Nanobody design against the Drosophila phosphatase primo-2

The target is low molecular weight phosphotyrosine protein phosphatase 2 (primo-2) from Drosophila melanogaster.

Target sequence: MGKRSQKSSVLMVCVGNLCRSPIAEAVMRDLVARAGLQGEWHVESAGIEDWHSGHQPDERALNVLARHNIEYNGKARVLAPEDFLEFDYIFAMDLSNLAALRRMAPKGTTAKLLILGNFGLKPDERIIEDPYYDIGEASFEEIYRQCSIACRNFLKQARLKQIM

Starting nanobody (VHH), numbered sequentially along the chain: EVQLVESGGGLVQPGGSLTLSCAASGSTFSSYFLAWYRQAPGKKRELVAGITSGGRTRYMDSVKGRFTISRDNAKNSVYLQMNSLRAEDTAVYYCAAHTWSEPYGRLDYWGQGTLVTVSS

Predicted starting complex, target first:
Amino acid sequence: MGKRSQKSSVLMVCVGNLCRSPIAEAVMRDLVARAGLQGEWHVESAGIEDWHSGHQPDERALNVLARHNIEYNGKARVLAPEDFLEFDYIFAMDLSNLAALRRMAPKGTTAKLLILGNFGLKPDERIIEDPYYDIGEASFEEIYRQCSIACRNFLKQARLKQIM
Amino acid sequence: EVQLVESGGGLVQPGGSLTLSCAASGSTFSSYFLAWYRQAPGKKRELVAGITSGGRTRYMDSVKGRFTISRDNAKNSVYLQMNSLRAEDTAVYYCAAHTWSEPYGRLDYWGQGTLVTVSS
């Protein structure tokens, strides 16, 4: 491999890139900005399925982010093979997402494939559940809470070089 | 344009059974998430059961073991088998299909509802 970028890079992944991973991306990017670390961290999100590429997130996700003073202008994209070589960390929201990432990863993958909720959440909260079929915004607010805890704990651990 | 039409509602005694049907016209929805919702007088509309395009099902807790959702993609139809009915199941039942469309984002189609009354 040639010379690597100075930035640490994070890719948040769920099935459609419309509900969970945009919230996780927005929360992580906001945390990085509040800590003055924009020059050191790159954050994106992507979906396992290509059904909604170019689409804005679910309006419930956008509403929850807006209530927490976070603007999000990203659009859905599908995960690509080069992401596994270009990102340092790829976060799954649930075990189905993680299994899909492992199946899609090409030989030579250098990215760490992790469950986001393993960072700082209690065992019974570590799966960030798919809210797509729920009515209303309560499950999206819970996802925001989970992502806030997990991203904060991940960033702390990464800065102390405690992630293997 | 998708139109959803429910049928199968009616009056039934406690402990009885009904099968609700919902047929779509105007488009195939084999790739859609299909669902049944219900709304009792004075209450919010709530998800009763849902089924993904791949056949994975989800149920509200109070109907687990009593209700079964299924789909027939060849007939563009979704069904709700309701057994061991209780007075608390009295509601208008709505069929719904959920999908995504440019430029509208999440797009929900609703039927007009079918009344289920569980009474002695």
């Amino acid at each position: 491999m040639g010379k690597r970028s100075q930035k640490s890079s994070v890719l948040m992944v769920c099935v459609g890139n419309l509900c969970r991973s945009p919230i996780a991306e927005a929360v992580m990017r906001d945390l990085v900005a509040r800590a003055g670390l924009q020059g050191e961290w790159h954050v994106e999100s992507a979906g396992i399925e290509d059904w909604h590429s170019g689409h804005q997130p679910d309006e419930r996700a956008l509403n929850v982010l807006a209530r927490h003073n976070i603007e999000y202008n990203g659009k859905a994209r599908v995960l690509a093979p080069e992401d596994f070589l270009e990102f340092d960390y790829i976060f799954a929201m649930d075990l189905s997402n993680l299994a899909a990432l492992r199946r899609m990863a090409p030989k030579g993958t250098t990215a760490k494939l992790l469950i986001l909720g393993n960072f700082g959440l209690k065992p019974d909260e570590r799966i960030i559940e798919d809210p797509y079929y729920d009515i209303g915004e309560a499950s999206f607010e819970e996802i925001y809470r989970q992502c806030s805890i997990a991203c904060r704990n991940f960033l702390k651990q990464a800065r102390l070089k405690q992630i293997m | 344009e998708v139109q959803l039409v429910e049928s199968g509602g009616g009056l039934v005694q406690p402990g009885g059974s009904l099968t609700l049907s919902c047929a779509a016209s105007g488009s195939t929805f084999s790739s859609y998430f299909l669902a049944w919702y219900r709304q009792a007088p004075g209450k919010k509309r709530e998800l009763v059961a849902g089924i993904t395009s791949g056949g994975r099902t989800r149920y509200m807790d109070s109907v687990k073991g009593r209700f079964t959702i299924s789909r027939d993609n060849a007939k563009n139809s979704v069904y709700l088998q309701m057994n061991s009915l209780r007075a608390e199941d009295t509601a208008v039942y709505y069929c719904a299909a959920h999908t995504w469309s440019e430029p509208y984002g999440r797009l929900d189609y609703w039927g007009q509802g079918t009344l289920v009354t569980v009474s002695s």

All structures and outcomes here are computed predictions, unconfirmed by experiment.

Round 1. Relative to the starting sequence, a binder with Y32N and F33Y in CDR1 is predicted to bind just as poorly. The changes swap a ring for a small amide at position 32 and add a hydroxyl to the ring at 33. Neither version can be placed reliably on the target, so there are no contacts to compare, and the start remains the parent sequence, on which the next changes are made.

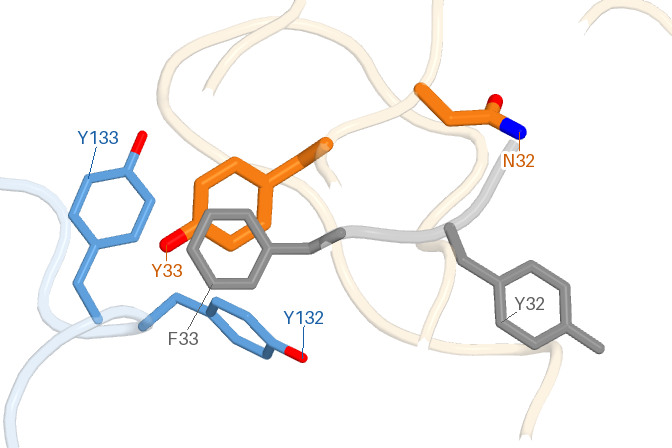
F33Y and Y32N near target Tyr132 and Tyr133, with old side chains in gray, new ones in orange and target residues in blue. Only one of the repeated predictions is pictured each time, with dashes for its possible hydrogen bonds; only those that persist from model to model count as bonds in the text.

Round 2. With S31I and F33A in CDR1 and G105S in CDR3, the modelled association with the target seems to stay equally weak. Binder position 31 becomes hydrophobic, 33 shrinks to a methyl group, and 105 gives up the flexibility of glycine. The binder still has no well-defined position on the target, and the set is dropped.

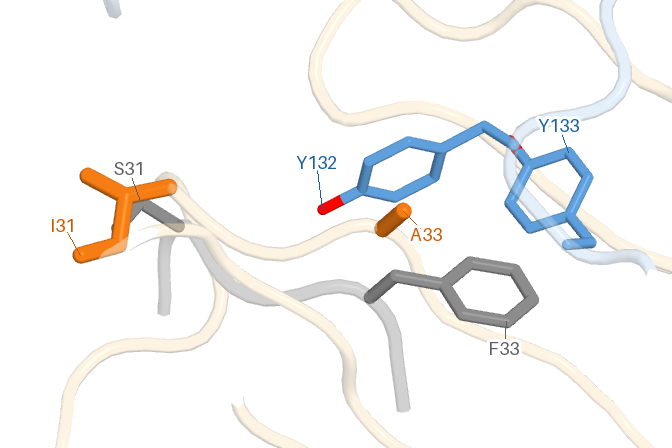
F33A and S31I, shown with target Tyr132 and Tyr133.

Round 3. Predicted binding under T99I and W100V in CDR3 is as poor as before. Branched aliphatic side chains replace a small polar residue and a large indole, but no dependable binding mode emerges. The parent sequence keeps Thr99 and Trp100.

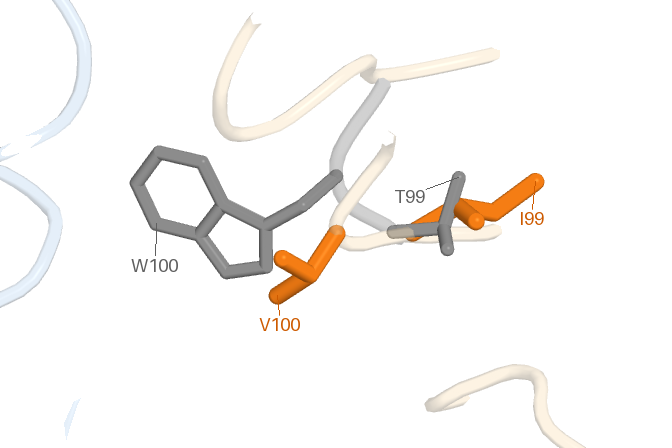
W100V and T99I, with the old binder laid onto the new pose and no target residue close enough to draw.

Round 4. Compared with the parent sequence, the combination of F33R in CDR1 and R58K in CDR2 is expected to bind no better and no worse. The first change adds a positive charge, while the second keeps one in a different shape. Placement on the target remains too uncertain to assign either a partner, and neither is kept.

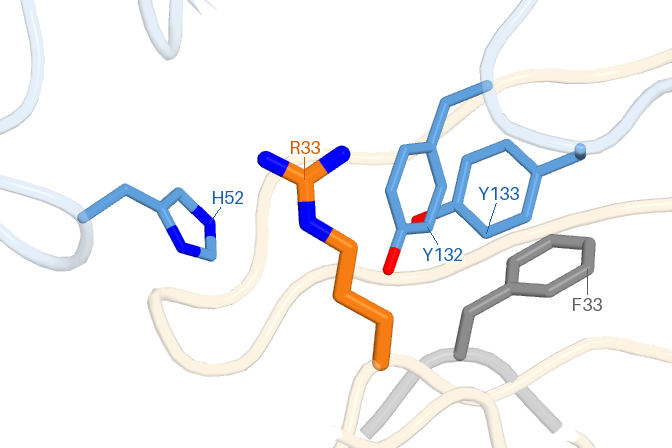
F33R, shown with target His52, Tyr132 and Tyr133.

Round 5. With R58D in CDR2 and W100L in CDR3, the computed association seems to remain at the same low level. Reversing the charge at binder position 58 while reducing the bulk at 100 leaves the complex unresolved. The starting sequence stays in place.

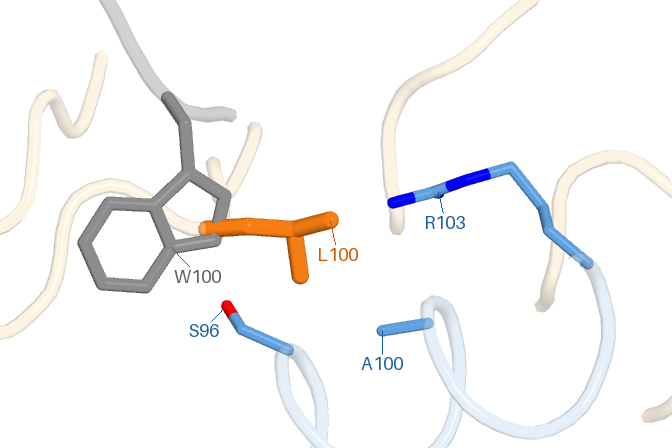
W100L, with the old binder laid onto the new pose and target Ser96, Ala100 and Arg103 drawn.

Round 6. Predicted binding under S31I and F33A in CDR1 and S53H in CDR2 is greatly improved. The binder now takes up a defined position, with its Ala33 against target Tyr132 and its His53 against target Trp51. Binder Ile31 has no consistent partner. Round 2 contains the same CDR1 changes with G105S in place of S53H, which suggests that the histidine matters, perhaps because its ring offers the tryptophan a broad surface that serine lacks. S53H is not tested alone, however, and may depend on the others. All three changes enter the parent sequence.

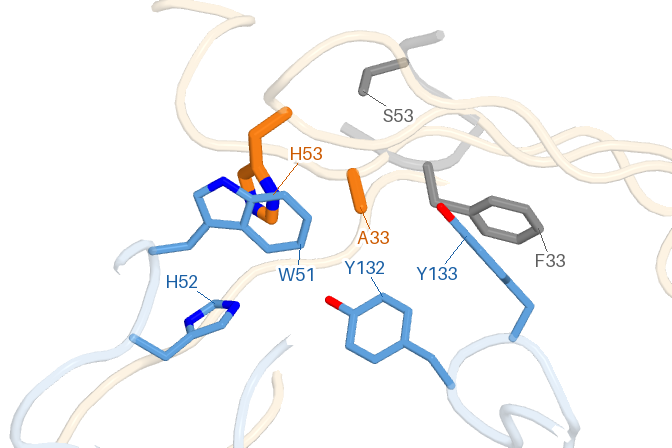
F33A and S53H, shown with target Trp51, His52, Tyr132 and Tyr133.

Round 7. Relative to the new parent sequence, a binder with I31L in CDR1, H53Y in CDR2 and Y104Q in CDR3 is predicted to bind far better. Binder Tyr53 lies against target Trp51, as the histidine does in the parent, and binder Leu31 now just reaches the same residue. At binder position 104, a glancing contact with target Glu59 gives way to one with target Gln56. The unchanged binder Tyr32 gains a hydrogen bond to target Glu49 and settles against target Trp51 and His52, while binder Ala33 leaves target Tyr132. A closer aromatic fit around target Trp51 plausibly explains the gain, though no single change can be credited. All three are carried forward.

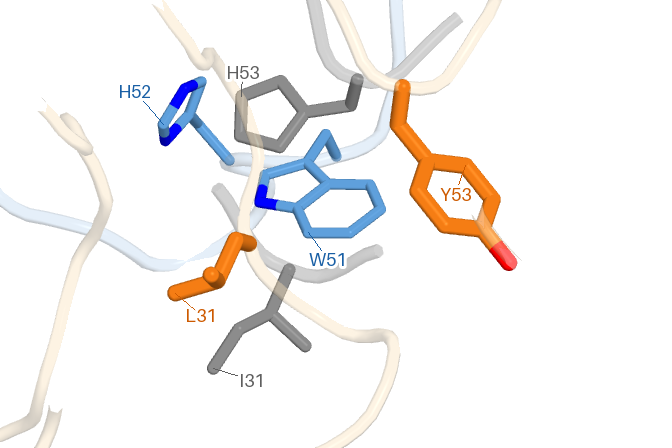
H53Y and I31L, shown with target Trp51 and His52.

Round 8. With S30Y and Y32L in CDR1 and E102S in CDR3, the modelled association seems to deteriorate sharply. In the parent sequence, Tyr32 hydrogen bonds to target Glu49 and nests among target Trp51, His52 and Tyr132. Binder Ser30 and Glu102 only graze target Trp51 and His55, respectively. After the changes, the binder can no longer be placed with confidence. Losing Tyr32 is the likeliest cause, since leucine has neither its hydroxyl nor its flat ring, but the other changes may contribute. None is kept.

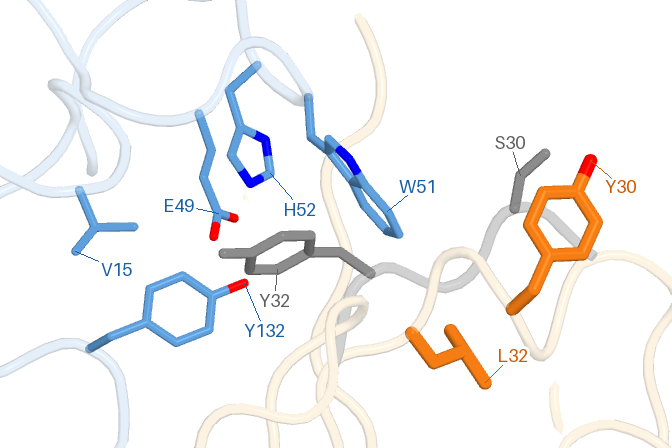
Y32L and S30Y, shown with target Val15, Glu49, Trp51, His52 and Tyr132.

Round 9. Predicted binding under L31I in CDR1 and Q104S and L107T in CDR3 is slightly improved. Binder Ile31 brushes target Trp51 and binder Ser104 brushes target Gln56, much like the residues they replace. Binder position 107 has no lasting contact as either leucine or threonine. Elsewhere, binder Arg58 stops packing against target Asp130. These contacts do not explain the small gain. The three changes join the parent sequence.

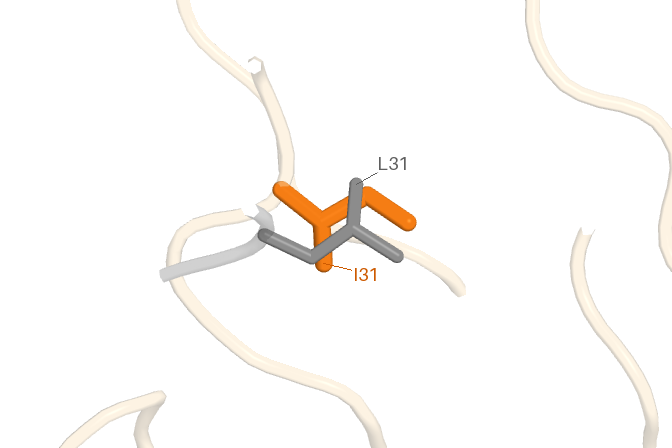
L31I, with no target residue near enough to be drawn.

Round 10. Relative to the parent sequence, the L34M variant in CDR1 is expected to bind about the same. Neither leucine nor methionine engages the target steadily here. Exchanging hydrophobic side chains of similar size probably leaves the binding surface much as it is, and the binder keeps Leu34.

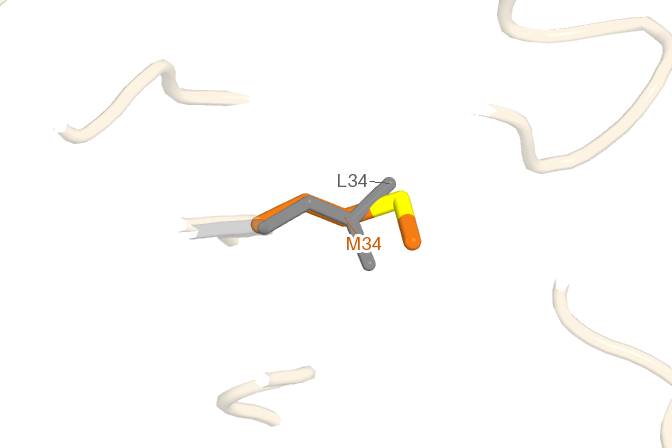
L34M, with no target residue within drawing range.

Round 11. With A97T at the base of CDR3, the computed association seems to hold. Neither the alanine nor the larger, branched threonine makes a stable target contact, but other contacts shift. Binder Ser30, Tyr32 and Ala33 gain packing against target Trp51, Glu49 and Tyr132, respectively. Meanwhile the backbone of binder Ile51 loses its hydrogen bond to target Tyr133, and binder Arg106 no longer lies against target Tyr132. The gains and losses may roughly cancel, and the parent sequence keeps Ala97.

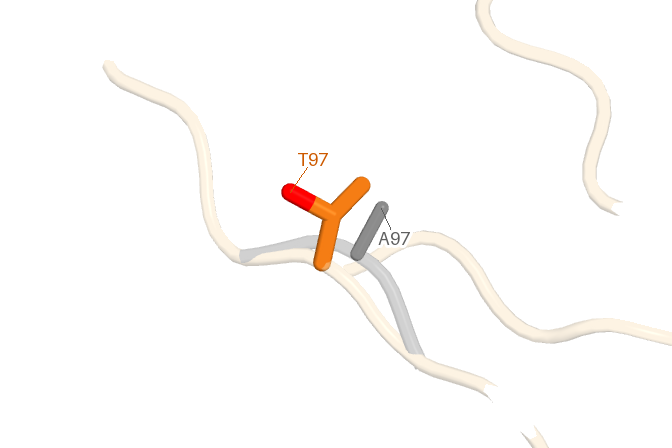
A97T, with no target residue close enough to appear.

Round 12. Predicted binding under R56H in CDR2 is impaired. Binder Arg56 forms a salt bridge with target Glu49, whereas the shorter, mostly neutral histidine rests against target Val15 and hydrogen bonds to target Ser96. Binder Thr52 picks up a hydrogen bond to target Glu49, binder Arg58 a salt bridge with target Asp134, and binder Trp100 contact with target His52. However, the binder's framework residues Tyr37, Arg45 and Trp110 all lose their hold on target Ile135. The new contacts apparently do not make up for the original charge pair and this hydrophobic patch, and Arg56 stays in the parent sequence.

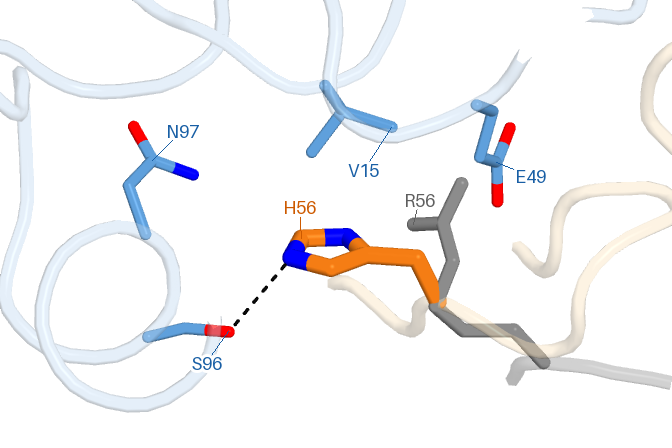
R56H, shown with target Val15, Glu49, Ser96 and Asn97.

Round 13. Compared with the parent sequence, a binder with Y32W in CDR1 and R56K in CDR2 is predicted to bind far worse. Binder Trp32 still sits among target Trp51, His52 and Tyr132, but lacks the tyrosine's hydrogen bond to target Glu49. Binder Lys56 keeps the positive charge yet loses the salt bridge to that same glutamate, and only skims target Val15. Binder Arg58 gains packing against target Asp130, and binder Trp100 meets target Leu18 and hydrogen bonds to target His55. The drop most plausibly comes from leaving target Glu49 without these polar partners, although the share of each change is unknown. Both are discarded.

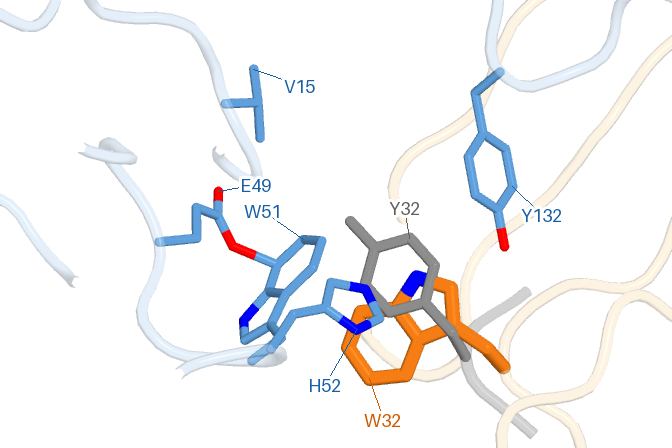
Y32W, shown with target Val15, Glu49, Trp51, His52 and Tyr132.

Round 14. With A33S in CDR1, the modelled association seems to weaken. Binder Ser33 keeps the alanine's contact with target Tyr133 and adds a hydrogen bond to target Tyr132, while binder Trp100 gains contact with target Leu18, His52 and Pro57. The contacts alone do not account for the decline. One possibility is that removing water from a hydroxyl beside these aromatic rings costs more than the hydrogen bond returns. The binder keeps Ala33.

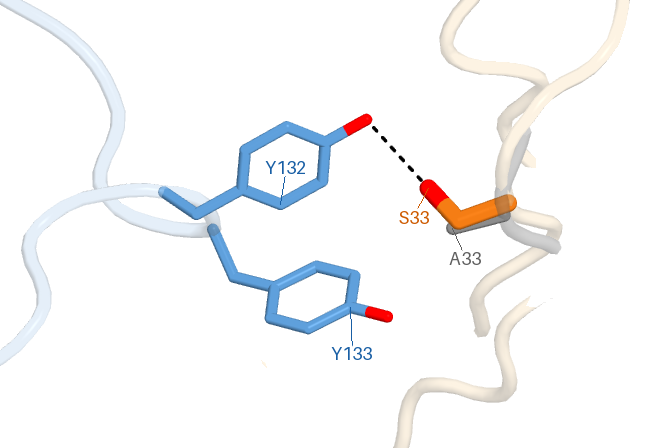
A33S, shown with target Tyr132 and Tyr133.

The best design overall is the one from round 9, which differs from the start by S31I, F33A, S53Y, Y104S and L107T. It has a confidently modelled interface and is predicted to bind far better than the starting nanobody.

Final sequence: EVQLVESGGGLVQPGGSLTLSCAASGSTFSIYALAWYRQAPGKKRELVAGITYGGRTRYMDSVKGRFTISRDNAKNSVYLQMNSLRAEDTAVYYCAAHTWSEPSGRTDYWGQGTLVTVSS

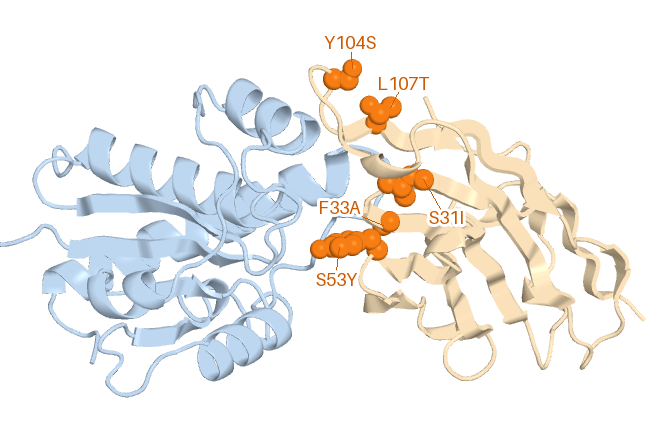
The whole final complex, with the target in pale blue, the binder in pale orange and side chains that differ from the start as orange spheres.

The predictions favor a binder that covers the target's aromatic loop residues Trp51, His52, Tyr132 and Tyr133 while giving target Glu49 polar partners. Tyrosine at binder position 32 does both, through its ring and its hydroxyl. Arginine at binder position 56 supplies the salt bridge to that glutamate. An aromatic side chain at binder position 53, tyrosine in the best design, covers target Trp51, and a small nonpolar alanine at binder position 33 fits against target Tyr133. Single changes support the preferences at 33 and 56, while those at 32 and 53 are inferred from combined changes.

Much of the remaining modelled interface uses residues present from the start. Binder Ala35, Tyr37, Leu47, Arg58 and His98 surround target Tyr133, which also hydrogen bonds to the backbone of binder Ile51. The binder's framework residues Tyr37, Arg45 and Trp110 cover target Ile135, and binder Trp100 lies against target His55. Binder Tyr37, Arg58 and Arg106 hydrogen bond to the target backbone at Tyr133, Asp130 and Tyr132, respectively. Binder Arg106 also forms a salt bridge with target Asp58, despite the like charge of target Arg60 nearby.

The predictions favor keeping this arrangement, and they tolerate the substitutions tried in rounds 9 to 11 at binder positions 31, 34, 97, 104 and 107, which have little or no target contact. They disfavor serine at binder position 33 and changes that take Tyr32 or Arg56 of the binder away from target Glu49 or draw the framework off target Ile135, even when new contacts appear elsewhere.